# Editing a minibinder against a VapC45 PIN-like domain

The target is the VapC45 PIN-like domain-containing protein from Cyanophyceae.

Target sequence: MTEEAQKPIFFIDRALGKKFVADALRSAGAVVEVHEDHFAPAAPDTEWLPEVSRRGWITVTRDAKIGLNLLEQVAIASSEARVFVLSVDQATGEEMAKAVGAALPKMERLIVSHSAPFIAKIFEFGQVRMWKDRKKLLKTLKISR

Starting binder: QEEEQEEEEEYDMRILMYAREAFITQLTEMIRSGGSSIEDIMRLIREFIALVRTFFRWRRERQ

Predicted starting complex, target first:
């Protein structure tokens, strides 16, 4: 059996719902895990983000104004997480699914081209832009000597 | 092998220090702004506790 690059597993946060986004990604050929199968509904983001990263999964979540606070960024940086944040206002589940589904090829390219940790943003037409790369996030962990 | 273990302990302590700093910074901003509810503050506390628990669990798993 030939050694192959691992197919990425996308973990879908509760903020994106459990159906439309997951269905869109699976229909596009992605392997998907959902929050409800692995964590209690009230699990803090700083609990499941590092655990998802430890499993080698890639997080997709939503920016609901307070979604990526400084403590969560420390969690992402220290666990070497790879996170995509959907940044759209007032989106329905179907609109979120369309944006994330359209972003899938760009997400896959970014995962190959950039080392963990990173935070990238997904916009309403599936554009994907790096927000904080490895260098920037690891700098967060070197505040003092 | 001892140098590697000392580097991991130093790294772990820096992460805990950064988590503490992030927690204090966010808590201070919530208090200064005056717009944060008790529920918001309790959520931040739970996030901090969960992060610390996760790192100690990971440290044990590496042993």

All structures and binding outcomes here are computed, and none has been measured.

## Step 1: T25I

T25, on the binder's first helix, rests against target L70. What does the more hydrophobic isoleucine do here?

Prediction: Predicted binding is essentially unchanged, and the starting design remains the current lead. I25 still touches only L70, suggesting that it finds little extra surface to cover.

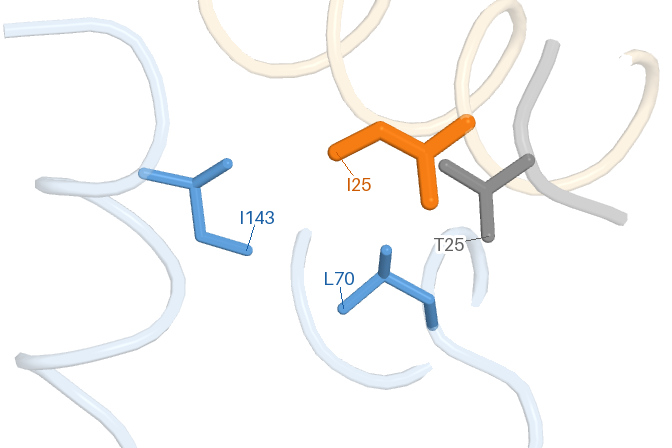
T25I beside target L70 and I143, with the old side chain gray, the new one orange and target residues blue. These views use one predicted model apiece and draw its polar contacts as dashes; only those that persist from model to model count as bonds in the text.

## Step 2: Y18R/E61W

Binder Y18, on helix 1, lies against target L141 and K142 and hydrogen-bonds to the L141 backbone. Binder E61, on helix 2, grazes target R54. How does Y18R/E61W compare?

Prediction: The pair scores about level with the current lead and is not kept. R18 touches target T140 and L141 and bonds to the T140 backbone, perhaps an even trade. W61 finds no lasting partner.

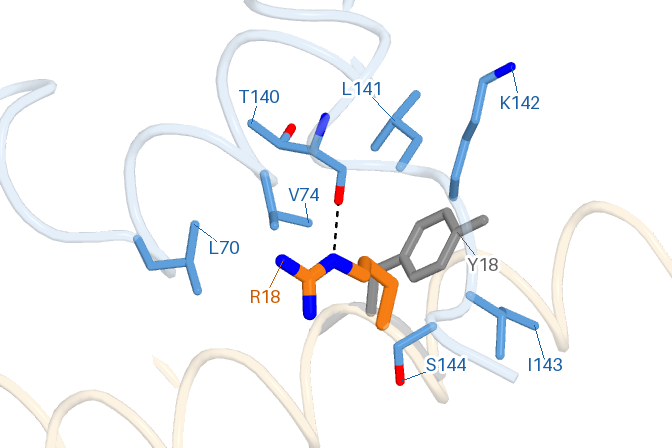
Y18R near target T140, L141 and K142.

## Step 3: A22N/E47N

Binder A22, on helix 1, sits against target L70 and L71. Binder E47, on helix 2, hydrogen-bonds to target T46 and N69 but lies near the target's acidic D45 and E72. What if both become asparagine?

Prediction: Predicted binding is greatly reduced, with no reliable binding pose. A larger, polar residue against two leucines is a plausible cause, but the two edits cannot be separated.

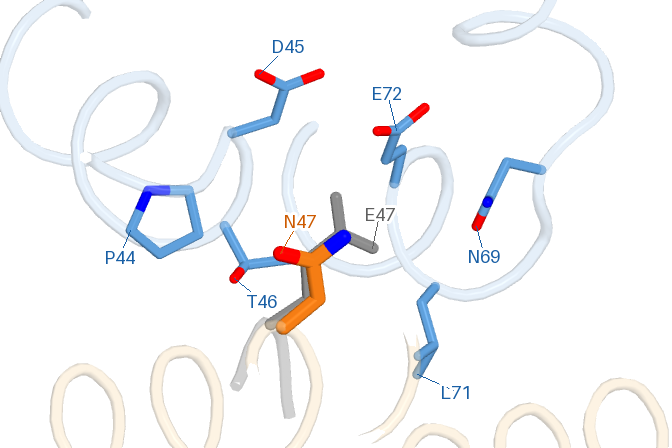
E47N near target D45, T46, N69 and E72.

## Step 4: T54N

Binder T54, on helix 2, contacts target P50. How does asparagine fare in its place?

Prediction: It scores below the current lead, and the binder's placement becomes uncertain. Threonine's methyl group probably suits the nonpolar proline ring better than an amide does.

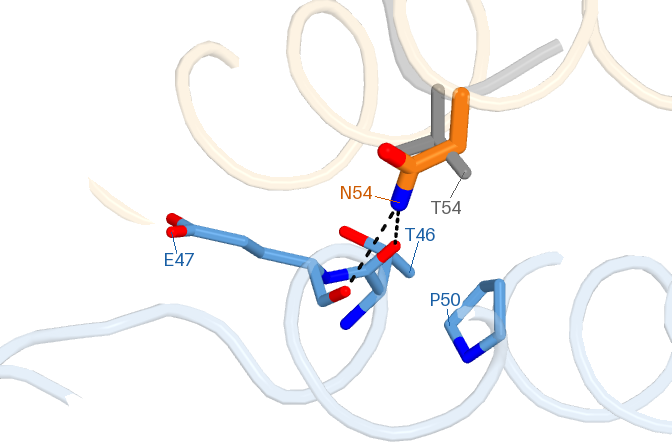
T54N beside target T46, E47 and P50.

## Step 5: Q26T/A50Y

Binder Q26, on helix 1, touches target N69 and L70 and hydrogen-bonds to the backbones of L70 and L71. Binder A50, on helix 2, meets target P44 and E47. What follows from Q26T/A50Y?

Prediction: Modelled binding is reduced, and no dependable pose emerges. Threonine may be too short to make those bonds, or tyrosine too large for alanine's space.

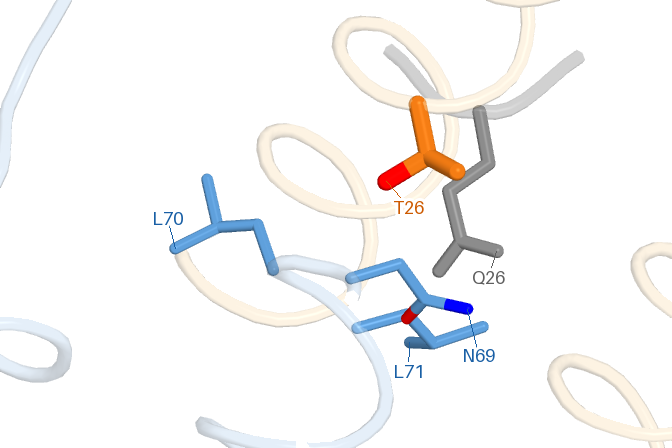
Q26T beside target N69, L70 and L71.

## Step 6: R57N

Binder R57, on helix 2, forms a salt bridge with target E51 while sitting near the like-charged target R54. What does neutral asparagine change?

Prediction: Predicted binding holds steady, and R57 stays. N57 has no consistent target contact, so the lost attraction and the relieved repulsion may roughly cancel.

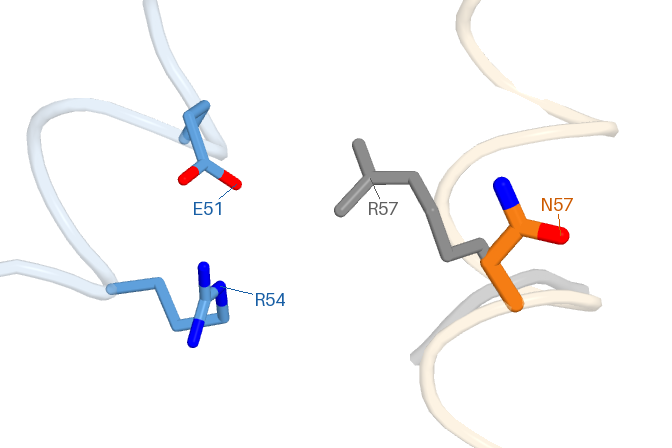
R57N with target E51 and R54.

## Step 7: L51Y

Binder L51, on helix 2, nestles among target T46, L71 and A75. What happens with tyrosine there?

Prediction: The variant scores below the current lead and cannot be placed with confidence. The site probably fits leucine but not a longer, rigid ring with a polar tip.

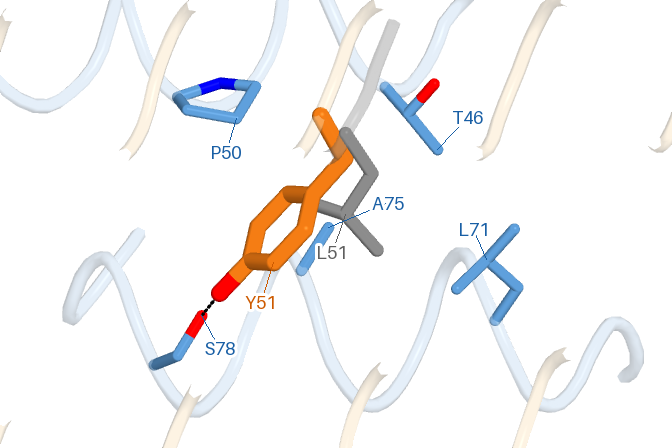
L51Y among target T46, L71 and A75.

## Step 8: W58D

Binder W58, on helix 2, covers target P50, R54 and S79. How does a small, negative aspartate compare?

Prediction: Expected binding is reduced, leaving the pose unresolved. Any attraction to target R54 apparently fails to repay the loss of the ring's broad surface.

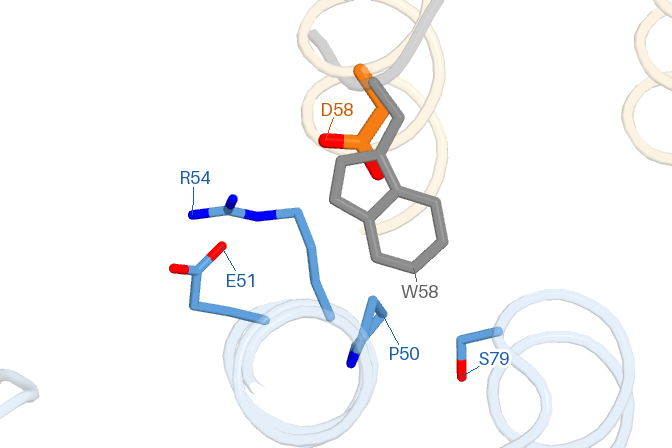
W58D near target P50, E51, R54 and S79.

## Step 9: F23P

Binder F23, within helix 1, makes only glancing contact with target L71. What is the effect of proline?

Prediction: F23P scores far below the current lead, without a trustworthy pose. Proline lacks the backbone NH that a helix needs, so it likely distorts the stretch carrying binder A22 and Q26. Losing the phenyl ring may matter too.

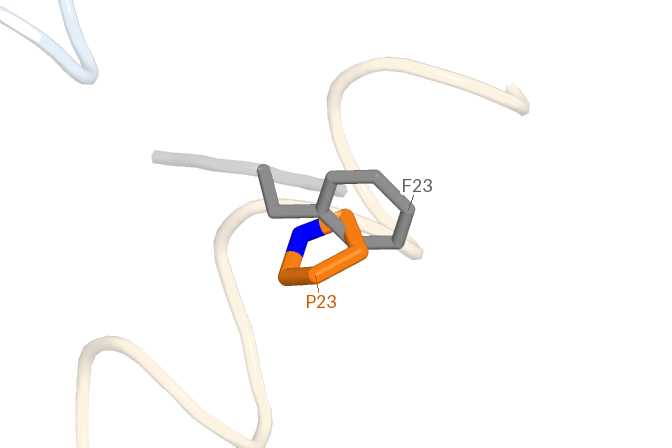
F23P laid onto the earlier design's pose, with no target residue close enough to draw.

## Step 10: Y11F

Binder Y11, on helix 1, just brushes target S78 and L141. Does removing its hydroxyl matter?

Prediction: Computed binding is about the same, so Y11 is retained. F11 leans on target I143, and the hydroxyl seems to contribute little in this setting.

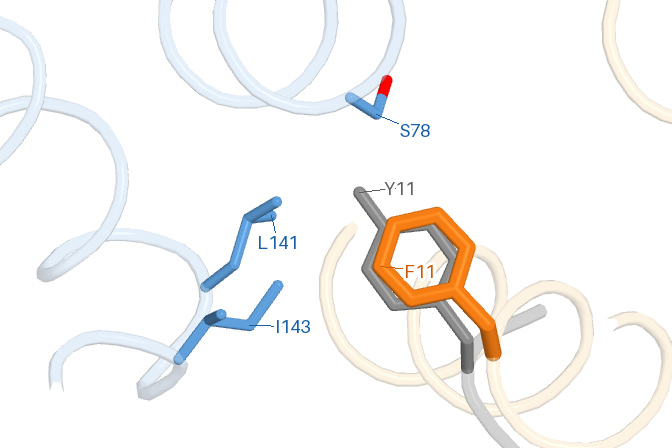
Y11F with target S78, L141 and I143.

## Step 11: Y18V

Binder Y18 contacts target L141 and K142, with a hydrogen bond to the L141 backbone. What does the much smaller valine do?

Prediction: Predicted binding is improved, and Y18V is carried forward. V18 gives up the hydrogen bond and settles against target V74, L141 and S144. A compact hydrophobic group may fit this patch better than either tyrosine or arginine.

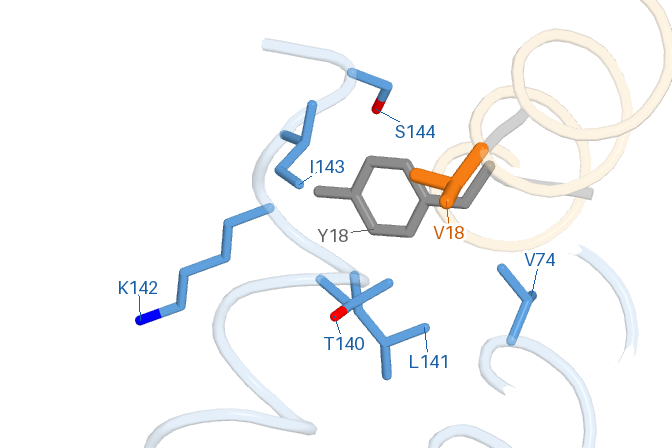
Y18V among target V74, L141, K142 and S144.

## Step 12: W58F

Binder W58 lies across target P50, R54 and S79. How does phenylalanine's single ring fare?

Prediction: W58F scores above the current lead and replaces it. F58 contacts target P50, E51 and R54, while binder R14 gains a hydrogen bond to the target K142 backbone. Given the aspartate result, the site appears to favor a nonpolar ring, with the smaller one fitting more easily.

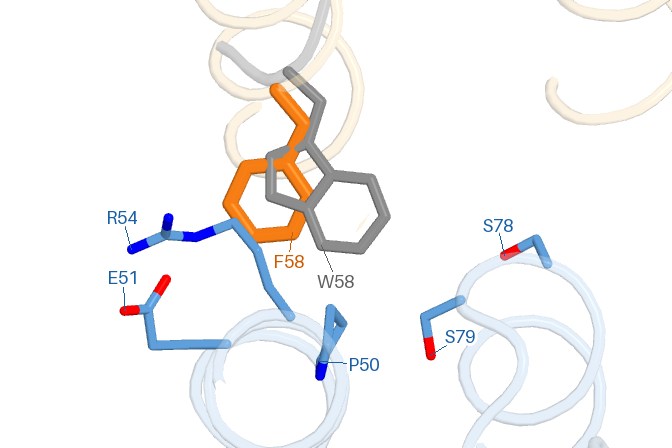
W58F beside target P50, E51 and R54.

## Step 13: E47K

Binder E47 touches target T46 and E72, makes a backbone hydrogen bond with T46 and bonds to target N69. It shares its charge with nearby target D45 and E72. What does reversing that charge do?

Prediction: Predicted binding barely moves, and the edit is not adopted. K47 keeps the backbone bond and forms a salt bridge with E72. The N69 bond disappears and binder L51 loses touch with target L71, which may offset the gain.

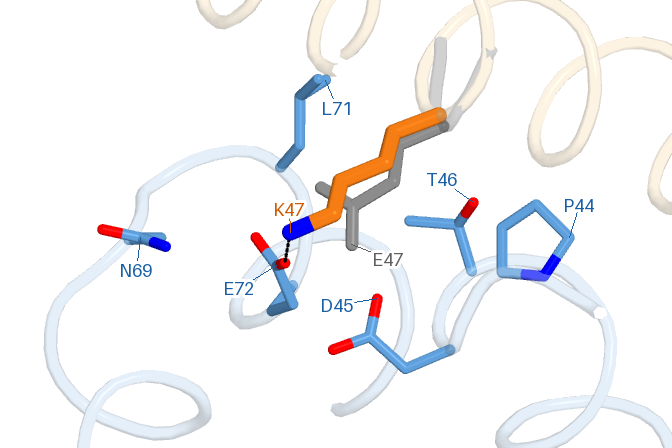
E47K near target D45, T46, N69 and E72.

## Step 14: E47K/F48Y

Binder E47 still bonds to target T46 and N69 beside D45 and E72, and its helix 2 neighbor F48 rests on target L71. What comes of E47K and F48Y together?

Prediction: Modelled binding is improved, and both edits enter the current lead. K47 again pairs with E72, Y48 stays on L71, and this time binder L51 keeps its L71 contact. Since E47K alone is neutral, F48Y seems to make the difference, either by itself or in concert with lysine.

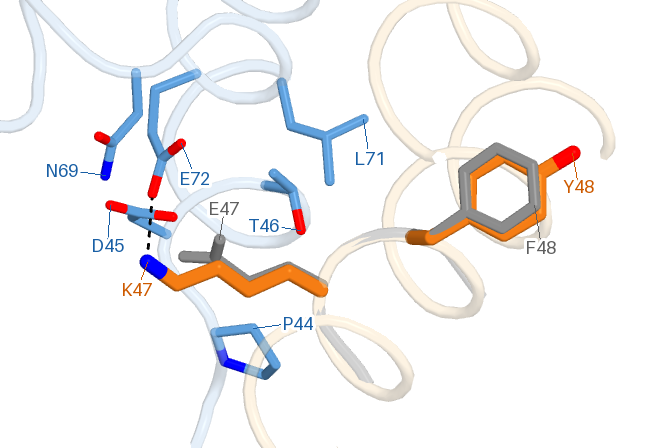
E47K/F48Y with target T46, L71 and E72.

## Step 15: K47R

Binder K47 has a backbone hydrogen bond with target T46 and a salt bridge with target E72. How does arginine, also positive, compare?

Prediction: Arginine scores below lysine. R47 keeps both interactions and reaches target L71, but binder Q26 loses its bonds to the target L70 and L71 backbones. The bulkier group may disturb the fit there.

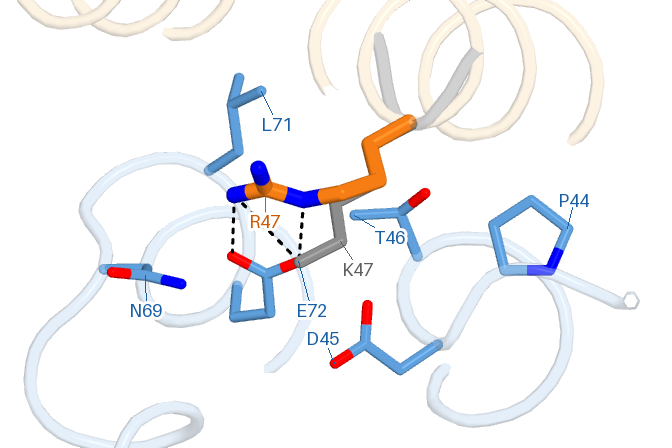
K47R near target T46, L71 and E72.

## Step 16: Y11F/I15V

On helix 1, binder Y11 now contacts target I143, and binder I15 meets target S78 and L141. What happens when Y11F/I15V trims both?

Prediction: Expected binding is reduced. F11 touches target S78, L141 and I143, and V15 keeps both partners, so the contacts do not explain the drop.

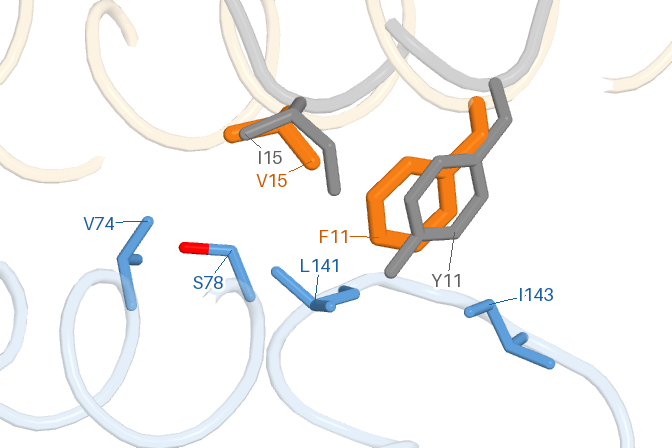
Y11F/I15V with target S78, L141 and I143.

## Step 17: I15V/F23K

Binder I15 sits against target S78 and L141, and binder F23 now rests on target L71. How does I15V/F23K fare?

Prediction: Predicted binding is sharply reduced, and no reliable pose remains. The previous variant holds its pose with V15, which points toward F23K. A charge is probably unwelcome against L71, though that edit is not tested alone.

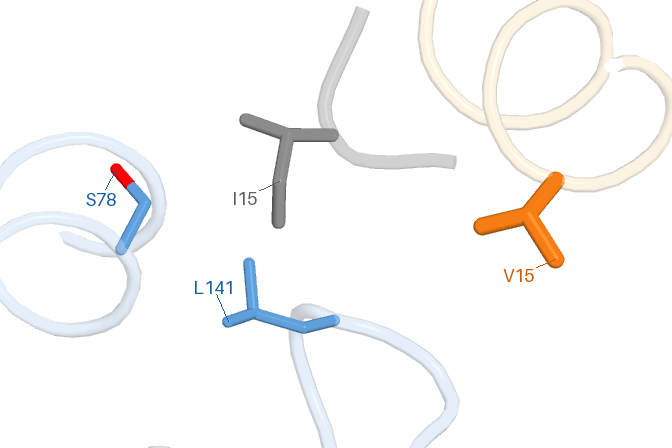
I15V laid onto the earlier design's pose, beside target S78 and L141.

## Step 18: I15V

Binder I15 contacts target S78 and L141. What does valine, one carbon smaller, do on its own?

Prediction: It scores below the current lead. V15 reaches the same residues but presumably fills the space less snugly. This could account for the loss in step 16 and part of that in step 17.

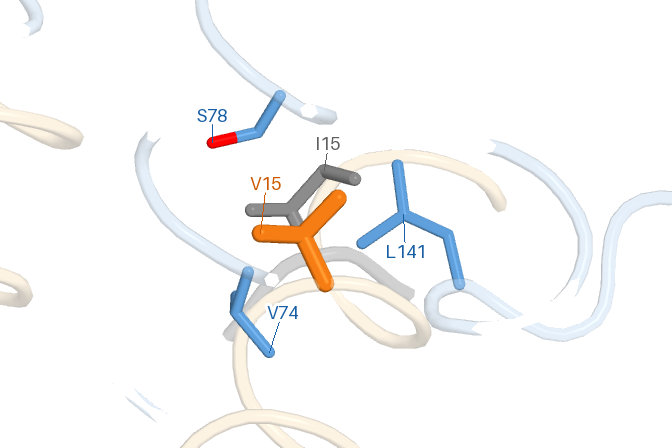
I15V with target V74, S78 and L141.

## Step 19: T25I

Binder T25 still lies against target L70. How does isoleucine behave alongside the edits now in the current lead?

Prediction: Predicted binding is again effectively unchanged, and T25 stays. I25 touches only L70, suggesting that either branched side chain serves.

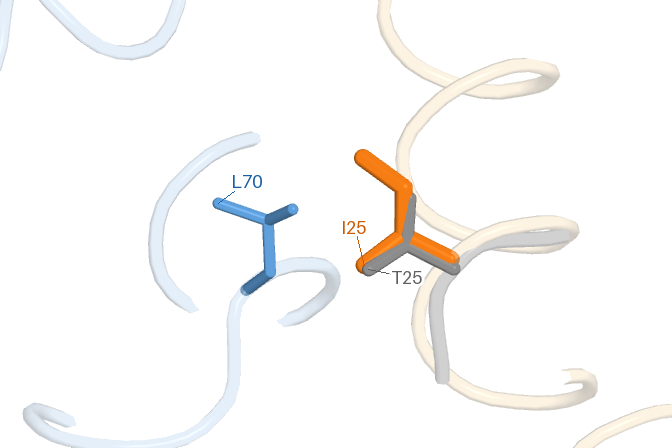
T25I beside target L70.

## The design with Y18V/E47K/F48Y/W58F

The best design is the one from step 14. It scores far above the start, and its interface is predicted with confidence.

Final binder: QEEEQEEEEEYDMRILMVAREAFITQLTEMIRSGGSSIEDIMRLIRKYIALVRTFFRFRRERQ

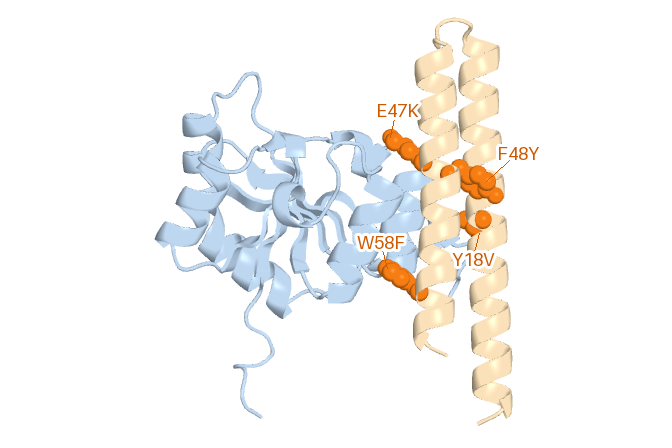
The final complex, with the target pale blue, the binder pale orange and side chains that differ from the start as orange spheres.

## What this target wants from a binder

The predictions favor close hydrophobic packing around target L70 and L71. Binder A22, F23, Y48 and L51 supply it, while Q26 hydrogen-bonds to the backbone there. Leucine is preferred to tyrosine at 51, whereas the case for a small residue at 22 and a long amide at 26 rests on contacts and paired edits. Facing target E72, binder K47 is favored in combination with Y48.

Against target L141, the predictions prefer isoleucine at binder position 15 and compact valine at 18. Against target P50, they prefer threonine at 54 and phenylalanine at 58. Binder positions 11, 25 and 57 tolerate the single edits tried.

The predictions argue against proline in helix 1 at position 23, and probably against lysine there. They also disfavor asparagine at 54, aspartate at 58, valine at 15 and arginine at 47. The last two suggest that matching hydrophobicity or charge is not enough, because a side chain's size and shape must also suit its site.